Client: The site I care about features a phenylalanine at the end of a helix in TusC, a sulfurtransferase complex subunit from Gammaproteobacteria. I have a 67-residue minibinder to set against it.

Target sequence: MKTLTFLARQAPFGSSSAKACLDMVLASAVFEQQVNYVFMDDGVWQLVRGHAPEGIGAKNVMAALQALELYGVEHIYALEESLTERQLTQAHLQIPVRLCSRAELSALVQSSDVVTAL

Starting binder: RRRRRLERIAQQFLKIFNILLDQAREFPLRNGRGATERTRRRSRRYQIAIRRVYRIIVRFLRRREIR

This is the structural model for those sequences.
């Protein structure tokens, strides 16, 4: 068993990186790996409720995020700095996440066997 | 440079892919012949997940060529 940390850094619009990251997270959870799913930078926009009307790709990503716990993904984080920079709070988010500092993010990265940023 | 960024992403996905492949290979060998129904369901889930990961990697490699 490995600890795999995914840094989701892209908004859900204009690219498929958000979807690719999500698909890799779900696949890793199926293989019973420990997954840390970290939203930072523009990736925090994936978490925002009612943020965008419908783009097909963005809608699929945002809908699937609500089922993460059911897929066994229990360690979901958002970088507090990235939320503050965008004037976002927990109230804006469609799912509960654990807020983390830069120091906590660094500790997560250092304890991980693989870190992938998208 | 978009091309280098996509290549780095694909390399990380391949690293993860190899970790998942090693888990899948080790698991069937430990269960041996005469696998239980629970073991067969797990193997099917692994196969589906591996194919999804492979398709993701191929998509990123194709984007490198197109973009």
């Amino acid at each position: 068993m490995k600890t795999l940390t995914f840094l989701a850094r892209q908004a859900p619009f204009g690219s498929s990186s958000a979807k690719a990251c999500l698909d890799m997270v779900l696949a890793s959870a199926v293989f019973e790996q420990q997954v840390n799913y970290v939203f930072m930078d523009d990736g925090v926009w994936q978490l925002v409720r009612g943020h965008a009307p419908e783009g097909i790709g963005a809608k699929n990503v945002m809908a699937a995020l609500q089922a993460l716990e059911l897929y066994g993904v229990e360690h979901i984080y958002a970088l507090e700095e990235s939320l503050t920079e965008r004037q976002l709070t927990q109230a804006h988010l469609q799912i509960p996440v654990r807020l983390c500092s830069r120091a906590e993010l660094s500790a997560l990265v250092q304890s991980s066997d693989v870190v992938t940023a998208l | 440079r978009r091309r280098r960024r996509l290549e780095r992403i694909a390399q990380q996905f391949l690293k993860i892919f190899n970790i998942l492949l090693d888990q899948a290979r080790e698991f069937p060998l430990r269960n041996g012949r005469g696998a239980t129904e629970r073991t067969r369901r797990r193997s099917r889930r692994y196969q589906i997940a591996i194919r999804r990961v492979y398709r993701i990697i191929v998509r990123f490699l194709r984007r490198r060529e197109i973009r």

Consultant: That is the target's Phe31. In the starting model, the binder's first helix runs from target Leu118 past Met24 to Phe31, while its second follows the target helix from Phe31 back to Ser16. Every structure and binding effect here is calculated, not measured. Each variant is compared with the parent, meaning the best design so far.

Client: What does L61K do? Leu61, on the binder's second helix, has no lasting contact with the target.

Consultant: Predicted affinity decreases, and the variant cannot be placed reliably. Contacts do not explain this, though the leucine may support the binder's own fold.

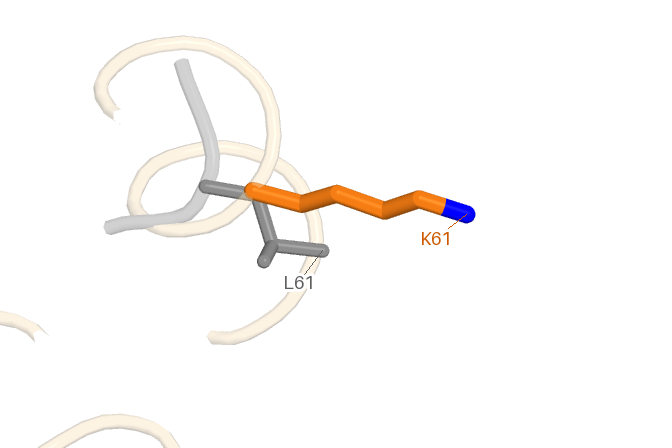
L61K overlaid on the parent's pose, with the old side chain gray, the new one orange, and no target residue (blue in close-ups) near enough to draw. Only one of the repeated predictions is pictured each time, with dashes for its possible hydrogen bonds; the description keeps to bonds found in a majority of the models.

Client: And I19E? Ile19, on the first helix, rests against the target's Lys2.

Consultant: It ranks lower, with no dependable pose. Glutamate might seem a natural partner for lysine, but the isoleucine probably offers a nonpolar surface to the lysine's hydrocarbon stem.

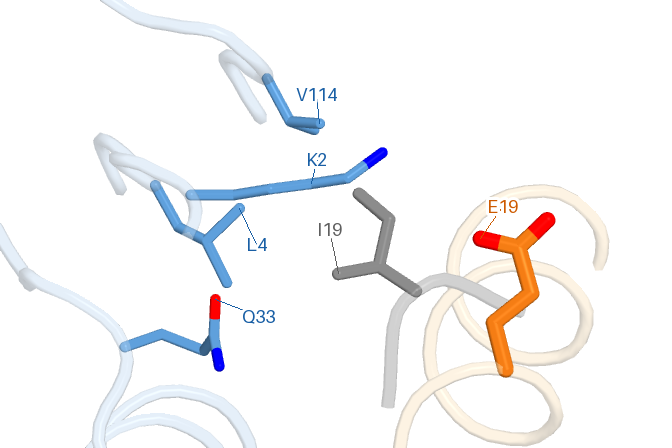
I19E beside target Lys2, Leu4, Gln33 and Val114.

Client: Take L20F with A49W. Leu20 contacts target Phe31, and Ala49 contacts both Ala27 and Phe31.

Consultant: The pair is disfavored by the calculation, and the binding mode becomes uncertain. Two bulky rings may crowd the area around Phe31, although neither can be blamed individually.

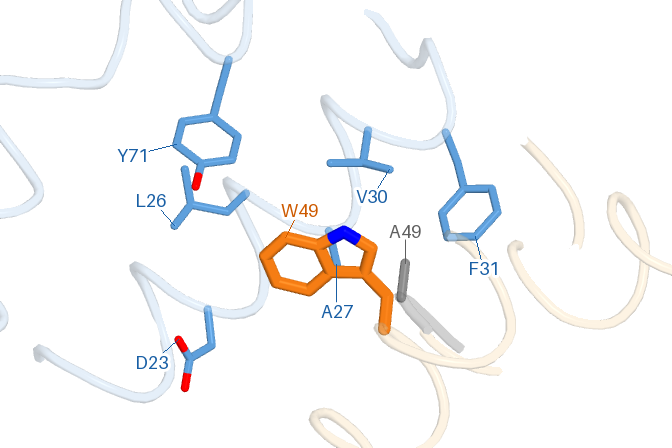
A49W with target Asp23, Ala27, Val30 and Phe31.

Client: What about I19M, replacing the isoleucine next to target Lys2?

Consultant: This is expected to reduce affinity, and no trustworthy pose emerges. Since both methionine and glutamate fall short, isoleucine's compact, branched shape may matter beyond being nonpolar.

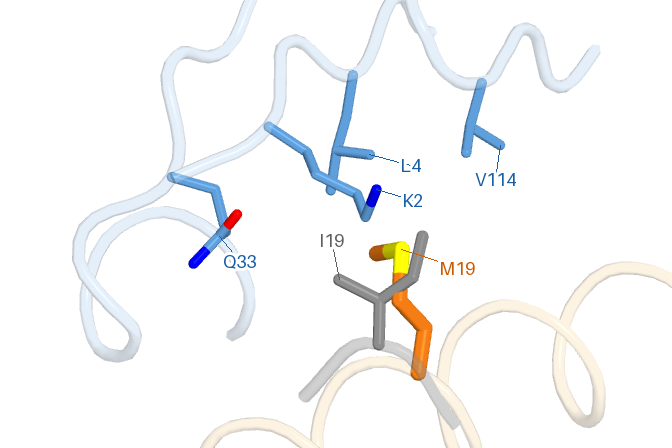
I19M near target Lys2, Leu4, Gln33 and Val114.

Client: Then Y46R. Tyr46, on the second helix, lies against target Val30 and Phe31.

Consultant: Predicted affinity increases greatly, and this becomes the parent. Arg46 keeps both contacts. Elsewhere, binder Leu20 reaches target Ser28 and binder Arg52 forms a salt bridge with Asp23, while binder Lys15 loses its hold on Val114. Arginine's long stem can plausibly cover the nonpolar patch while its charge suits the target's nearby Glu32, though no bridge between them appears in this model.

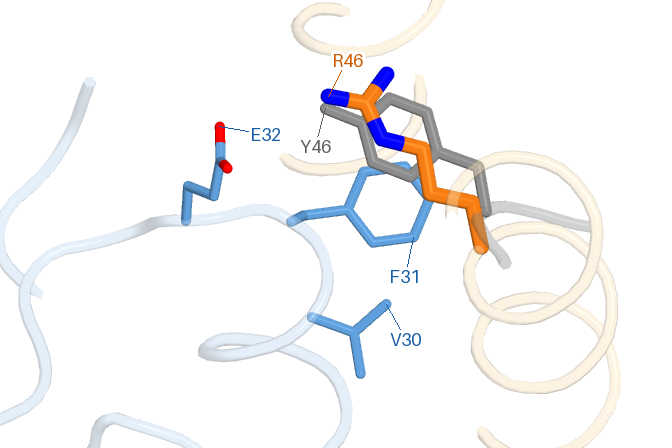
Y46R alongside target Val30, Phe31 and Glu32.

Client: On that parent, how do L20Q and A24L fare? Leu20 meets target Ala27, Ser28 and Phe31, while the binder's Ala24 only grazes Phe31.

Consultant: They rank far lower, leaving the pose unresolved. A polar amide could suit this largely nonpolar patch poorly, or the added leucine could crowd it.

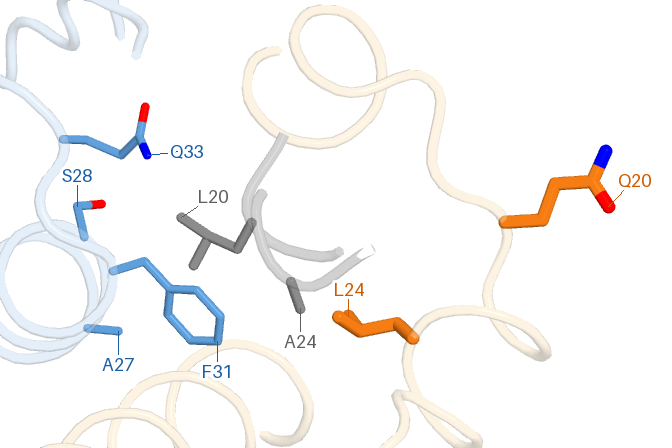
L20Q and A24L overlaid on the parent's pose, near target Ala27, Ser28, Phe31 and Gln33.

Client: And I19E with Arg46 present? Ile19 still leans on target Lys2.

Consultant: Predicted affinity decreases sharply, again without a reliable pose. The preference for isoleucine seems to hold in both backgrounds.

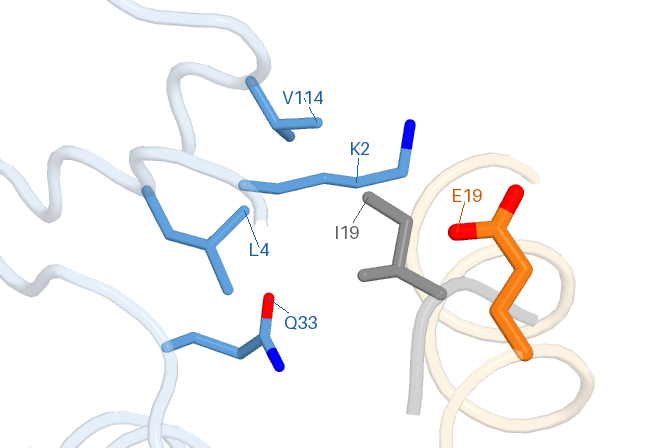
I19E in the Arg46 parent, with target Lys2, Leu4, Gln33 and Val114.

Client: Consider Q23G with F60K. Binder Gln23 touches target Phe31, and Phe60 covers target Ala20.

Consultant: The calculation strongly disfavors them and cannot settle on a placement. Glycine removes a side chain and can loosen a helix, while lysine puts charge where a ring meets a nonpolar surface. Either could be responsible.

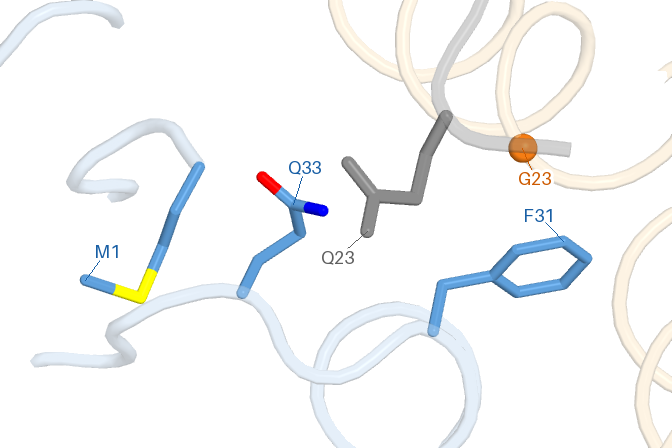
Q23G beside target Met1, Phe31 and Gln33.

Client: How about I9V and Q23P? Ile9 sits against target Leu118, and Gln23 against Phe31.

Consultant: The modelled interface deteriorates badly. Val9 still reaches Leu118, but Pro23 has no persistent contact. Binder Leu20 loses Ala27 and Ser28, although Lys15 regains Val114. Proline may distort the first helix, but the valine's share is unknown.

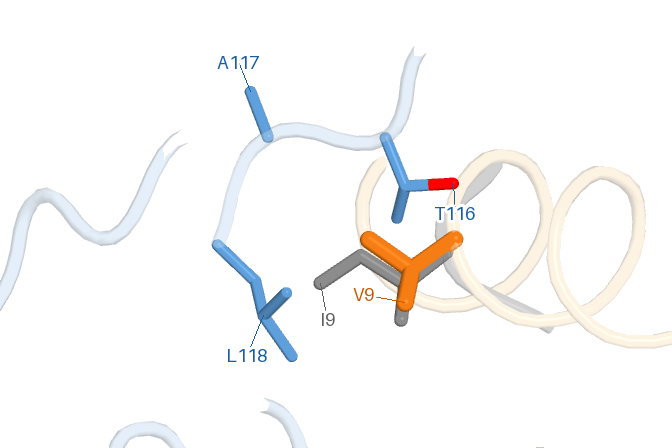
I9V with target Thr116, Ala117 and Leu118.

Client: What of R45I with A49G? Arg45 just brushes target Val30, while Ala49 nestles against Ala27, Val30 and Phe31.

Consultant: Together they are expected to reduce affinity greatly, and the pose is indeterminate. Losing alanine's methyl group could leave a gap and weaken the helix, though losing the arginine may also count.

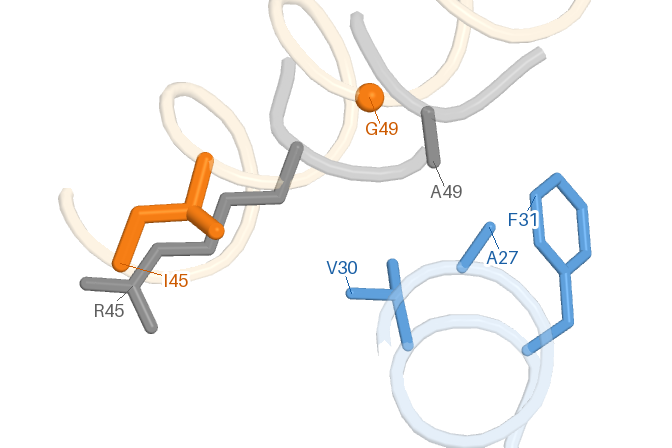
A49G and R45I overlaid on the parent's pose, by target Ala27, Val30 and Phe31.

Client: And R5E? Arg5 makes only glancing contact with target Gln10, Ser17 and Leu118.

Consultant: Predicted affinity is essentially unchanged, so the parent stays. Glu5 has no stable contact, suggesting that this position is too peripheral for a charge reversal to matter.

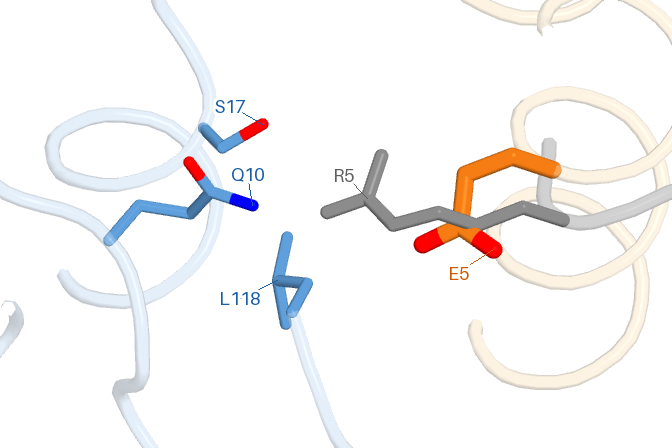
R5E near target Gln10, Ser17 and Leu118.

Client: Take R8A with F60Y. Arg8 makes no sustained contact, and Phe60 lies over target Ala20.

Consultant: The modelled interface improves, and both mutations join Y46R in the parent. Ala8 stays clear of the target, and Tyr60 still covers Ala20. Alanine may steady the helix and ease repulsion among the binder's many arginines, while tyrosine keeps the ring and adds a hydroxyl suited to an exposed edge. Neither is tested alone, so the credit cannot be divided.

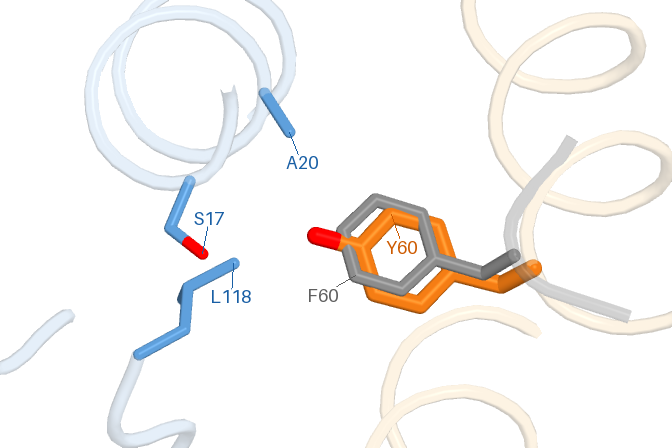
F60Y with target Ser17, Ala20 and Leu118.

Client: What does R52E do to this parent? Arg52 touches target Asp23, but is also close to the like-charged Lys19.

Consultant: It ranks far lower, with no credible placement. Glutamate might complement Lys19, but it also faces the negative Asp23, which appears to be the more important partner.

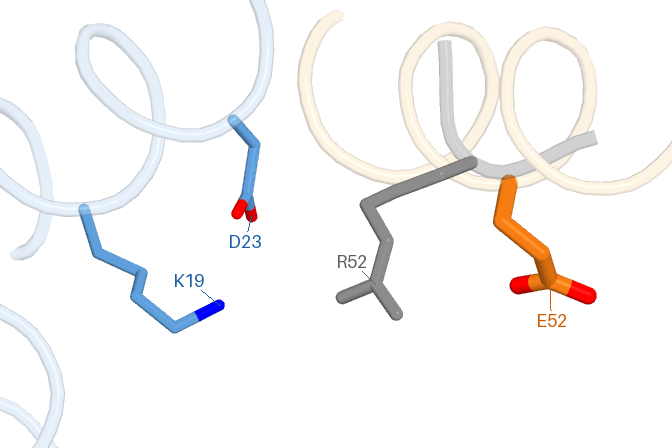
R52E overlaid on the parent's pose, beside target Lys19 and Asp23.

Client: And Q23L? Binder Gln23 now both touches target Phe31 and hydrogen-bonds to Gln33.

Consultant: It is disfavored by the calculation. Leucine contacts both residues but cannot make the hydrogen bond. Binder Ile16 loses Leu4 and Val114, and Ile19 loses Gln33, despite a new salt bridge from Arg46 to target Glu32. The amide probably helps hold the first helix in position.

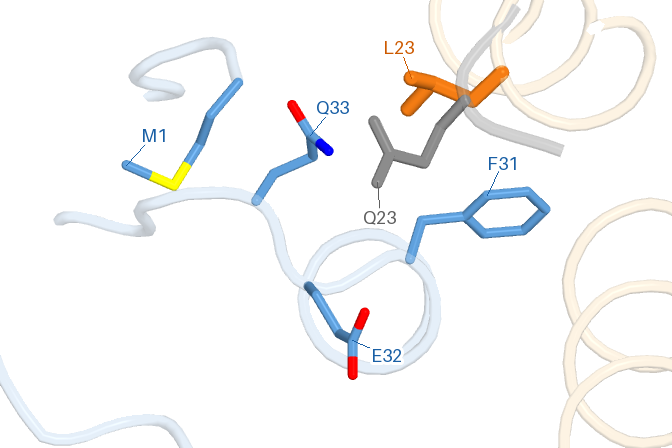
Q23L among target Met1, Phe31, Glu32 and Gln33.

Client: How does A49T fare? Ala49 fits against target Ala27 and Val30 in this parent.

Consultant: Predicted affinity decreases steeply. Thr49 keeps those contacts and adds Phe31, but the first helix shifts. Binder Ile9 trades Leu118 for Ser16, Gln12 picks up Met24, and Phe13 exchanges Thr116 and Leu118 for Ala20. The branched side chain seems too large for this tight spot, drawing the binder away from the target's last strand.

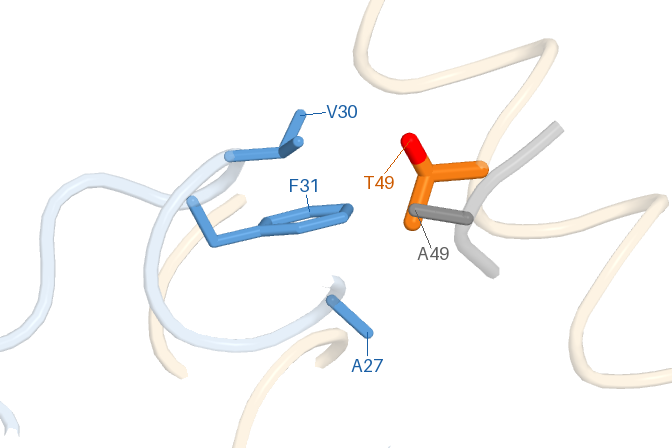
A49T against target Ala27, Val30 and Phe31.

Client: What about R5E with F13M? Arg5 is now clear of the target, while Phe13 spans its Met24, Thr116 and Leu118.

Consultant: The modelled interface deteriorates. Glu5 stays unengaged, and Met13 keeps Met24 and Leu118 but misses Thr116. Binder Ile19 and Gln23 lose their contact and hydrogen bond, respectively, with target Gln33, though Arg46 bridges to Glu32 and Tyr60 reaches Leu118. Since R5E was neutral in the previous parent, losing the broad ring is the likelier cause.

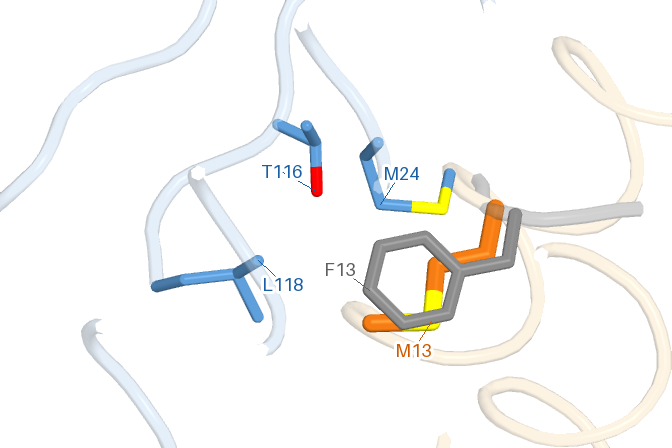
F13M with target Met24, Thr116 and Leu118.

Client: Then Q23L with L29Q. Gln23 has its Phe31 contact and Gln33 hydrogen bond, and Leu29, in the binder's loop, has no regular partner on the target.

Consultant: This variant ranks lower. Gln29 remains unengaged, and the contacts gained and lost match those of Q23L alone, so the missing amide at position 23 probably accounts for the result.

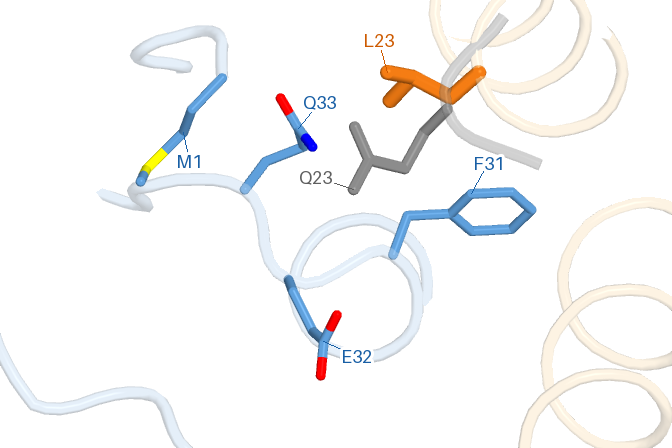
Q23L, from the variant with L29Q, near target Met1, Phe31, Glu32 and Gln33.

Client: And R5E by itself in this parent, where Arg5 has no lasting contact?

Consultant: It ranks about level, and is not kept. Glu5 also stays off the target, which supports attributing the earlier double mutant's decline to F13M.

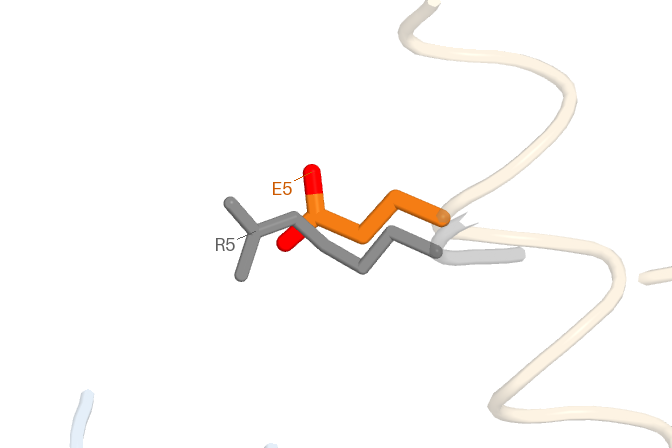
R5E, with no target residue near enough to draw.

Client: What about K15R with R52F? Lys15 skims target Val114, and Arg52 lies against Asp23, near Lys19.

Consultant: They are expected to reduce affinity substantially, and no convincing pose results. K15R is conservative, whereas phenylalanine removes the positive charge beside Asp23. That would fit the R52E result, although the two mutations are not separated here.

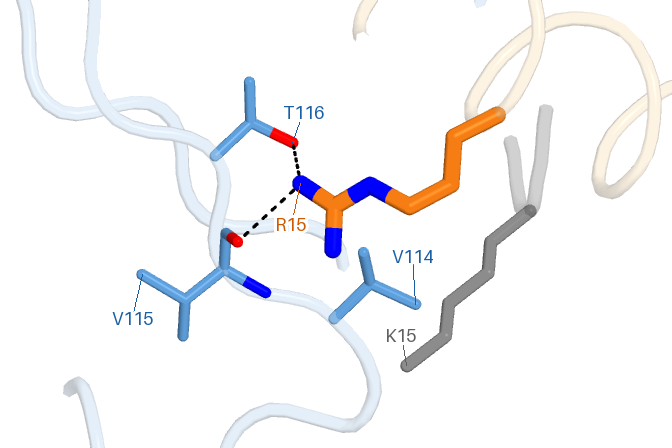
K15R beside target Val114, Val115 and Thr116.

Client: Which design comes out best overall?

Consultant: The one carrying R8A, Y46R and F60Y. It ranks far higher than the start, and its interface is predicted with confidence.

Its sequence: RRRRRLEAIAQQFLKIFNILLDQAREFPLRNGRGATERTRRRSRRRQIAIRRVYRIIVRYLRRREIR

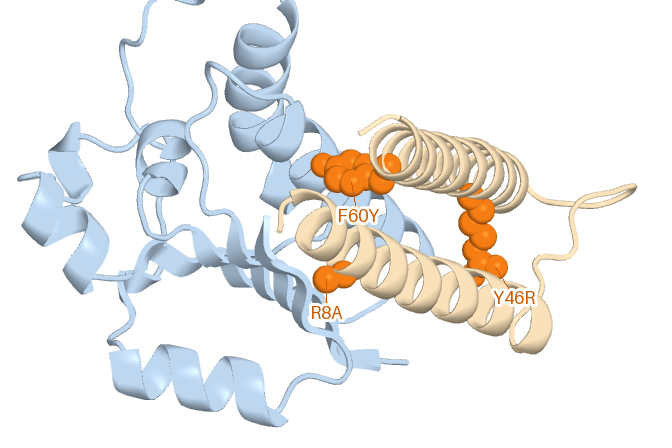
The final complex, with the target pale blue, the binder pale orange, and side chains that differ from the start as orange spheres.

Client: So what does this target want from a binder?

Consultant: The predictions favor a nonpolar center with well-matched polar edges. Binder Ile9, Phe13 and Ile16 cover the target's strands, with the latter two also meeting Met24 alongside Val53 and Ile56. Leu20 and Ile50 lie against target Phe31. Within this center, the calculations prefer a ring at binder position 13, branched isoleucine at 19 and small alanine at 49.

At the edges, they favor arginine at 46 over target Val30 and Phe31, near the Glu32 that pairs with binder Arg42. They also favor arginine at 52 beside target Asp23, and glutamine at 23 to hydrogen-bond with Gln33. Both designs that improve on their parent keep a ring at 60 over target Ala20, while position 5 tolerates either charge.

The changes to avoid, by these predictions, are extra bulk at 49, negative charge at 19 or 52, and lysine at 61. Glycine or proline in the contacting helices also looks risky, though that evidence comes only from paired mutations.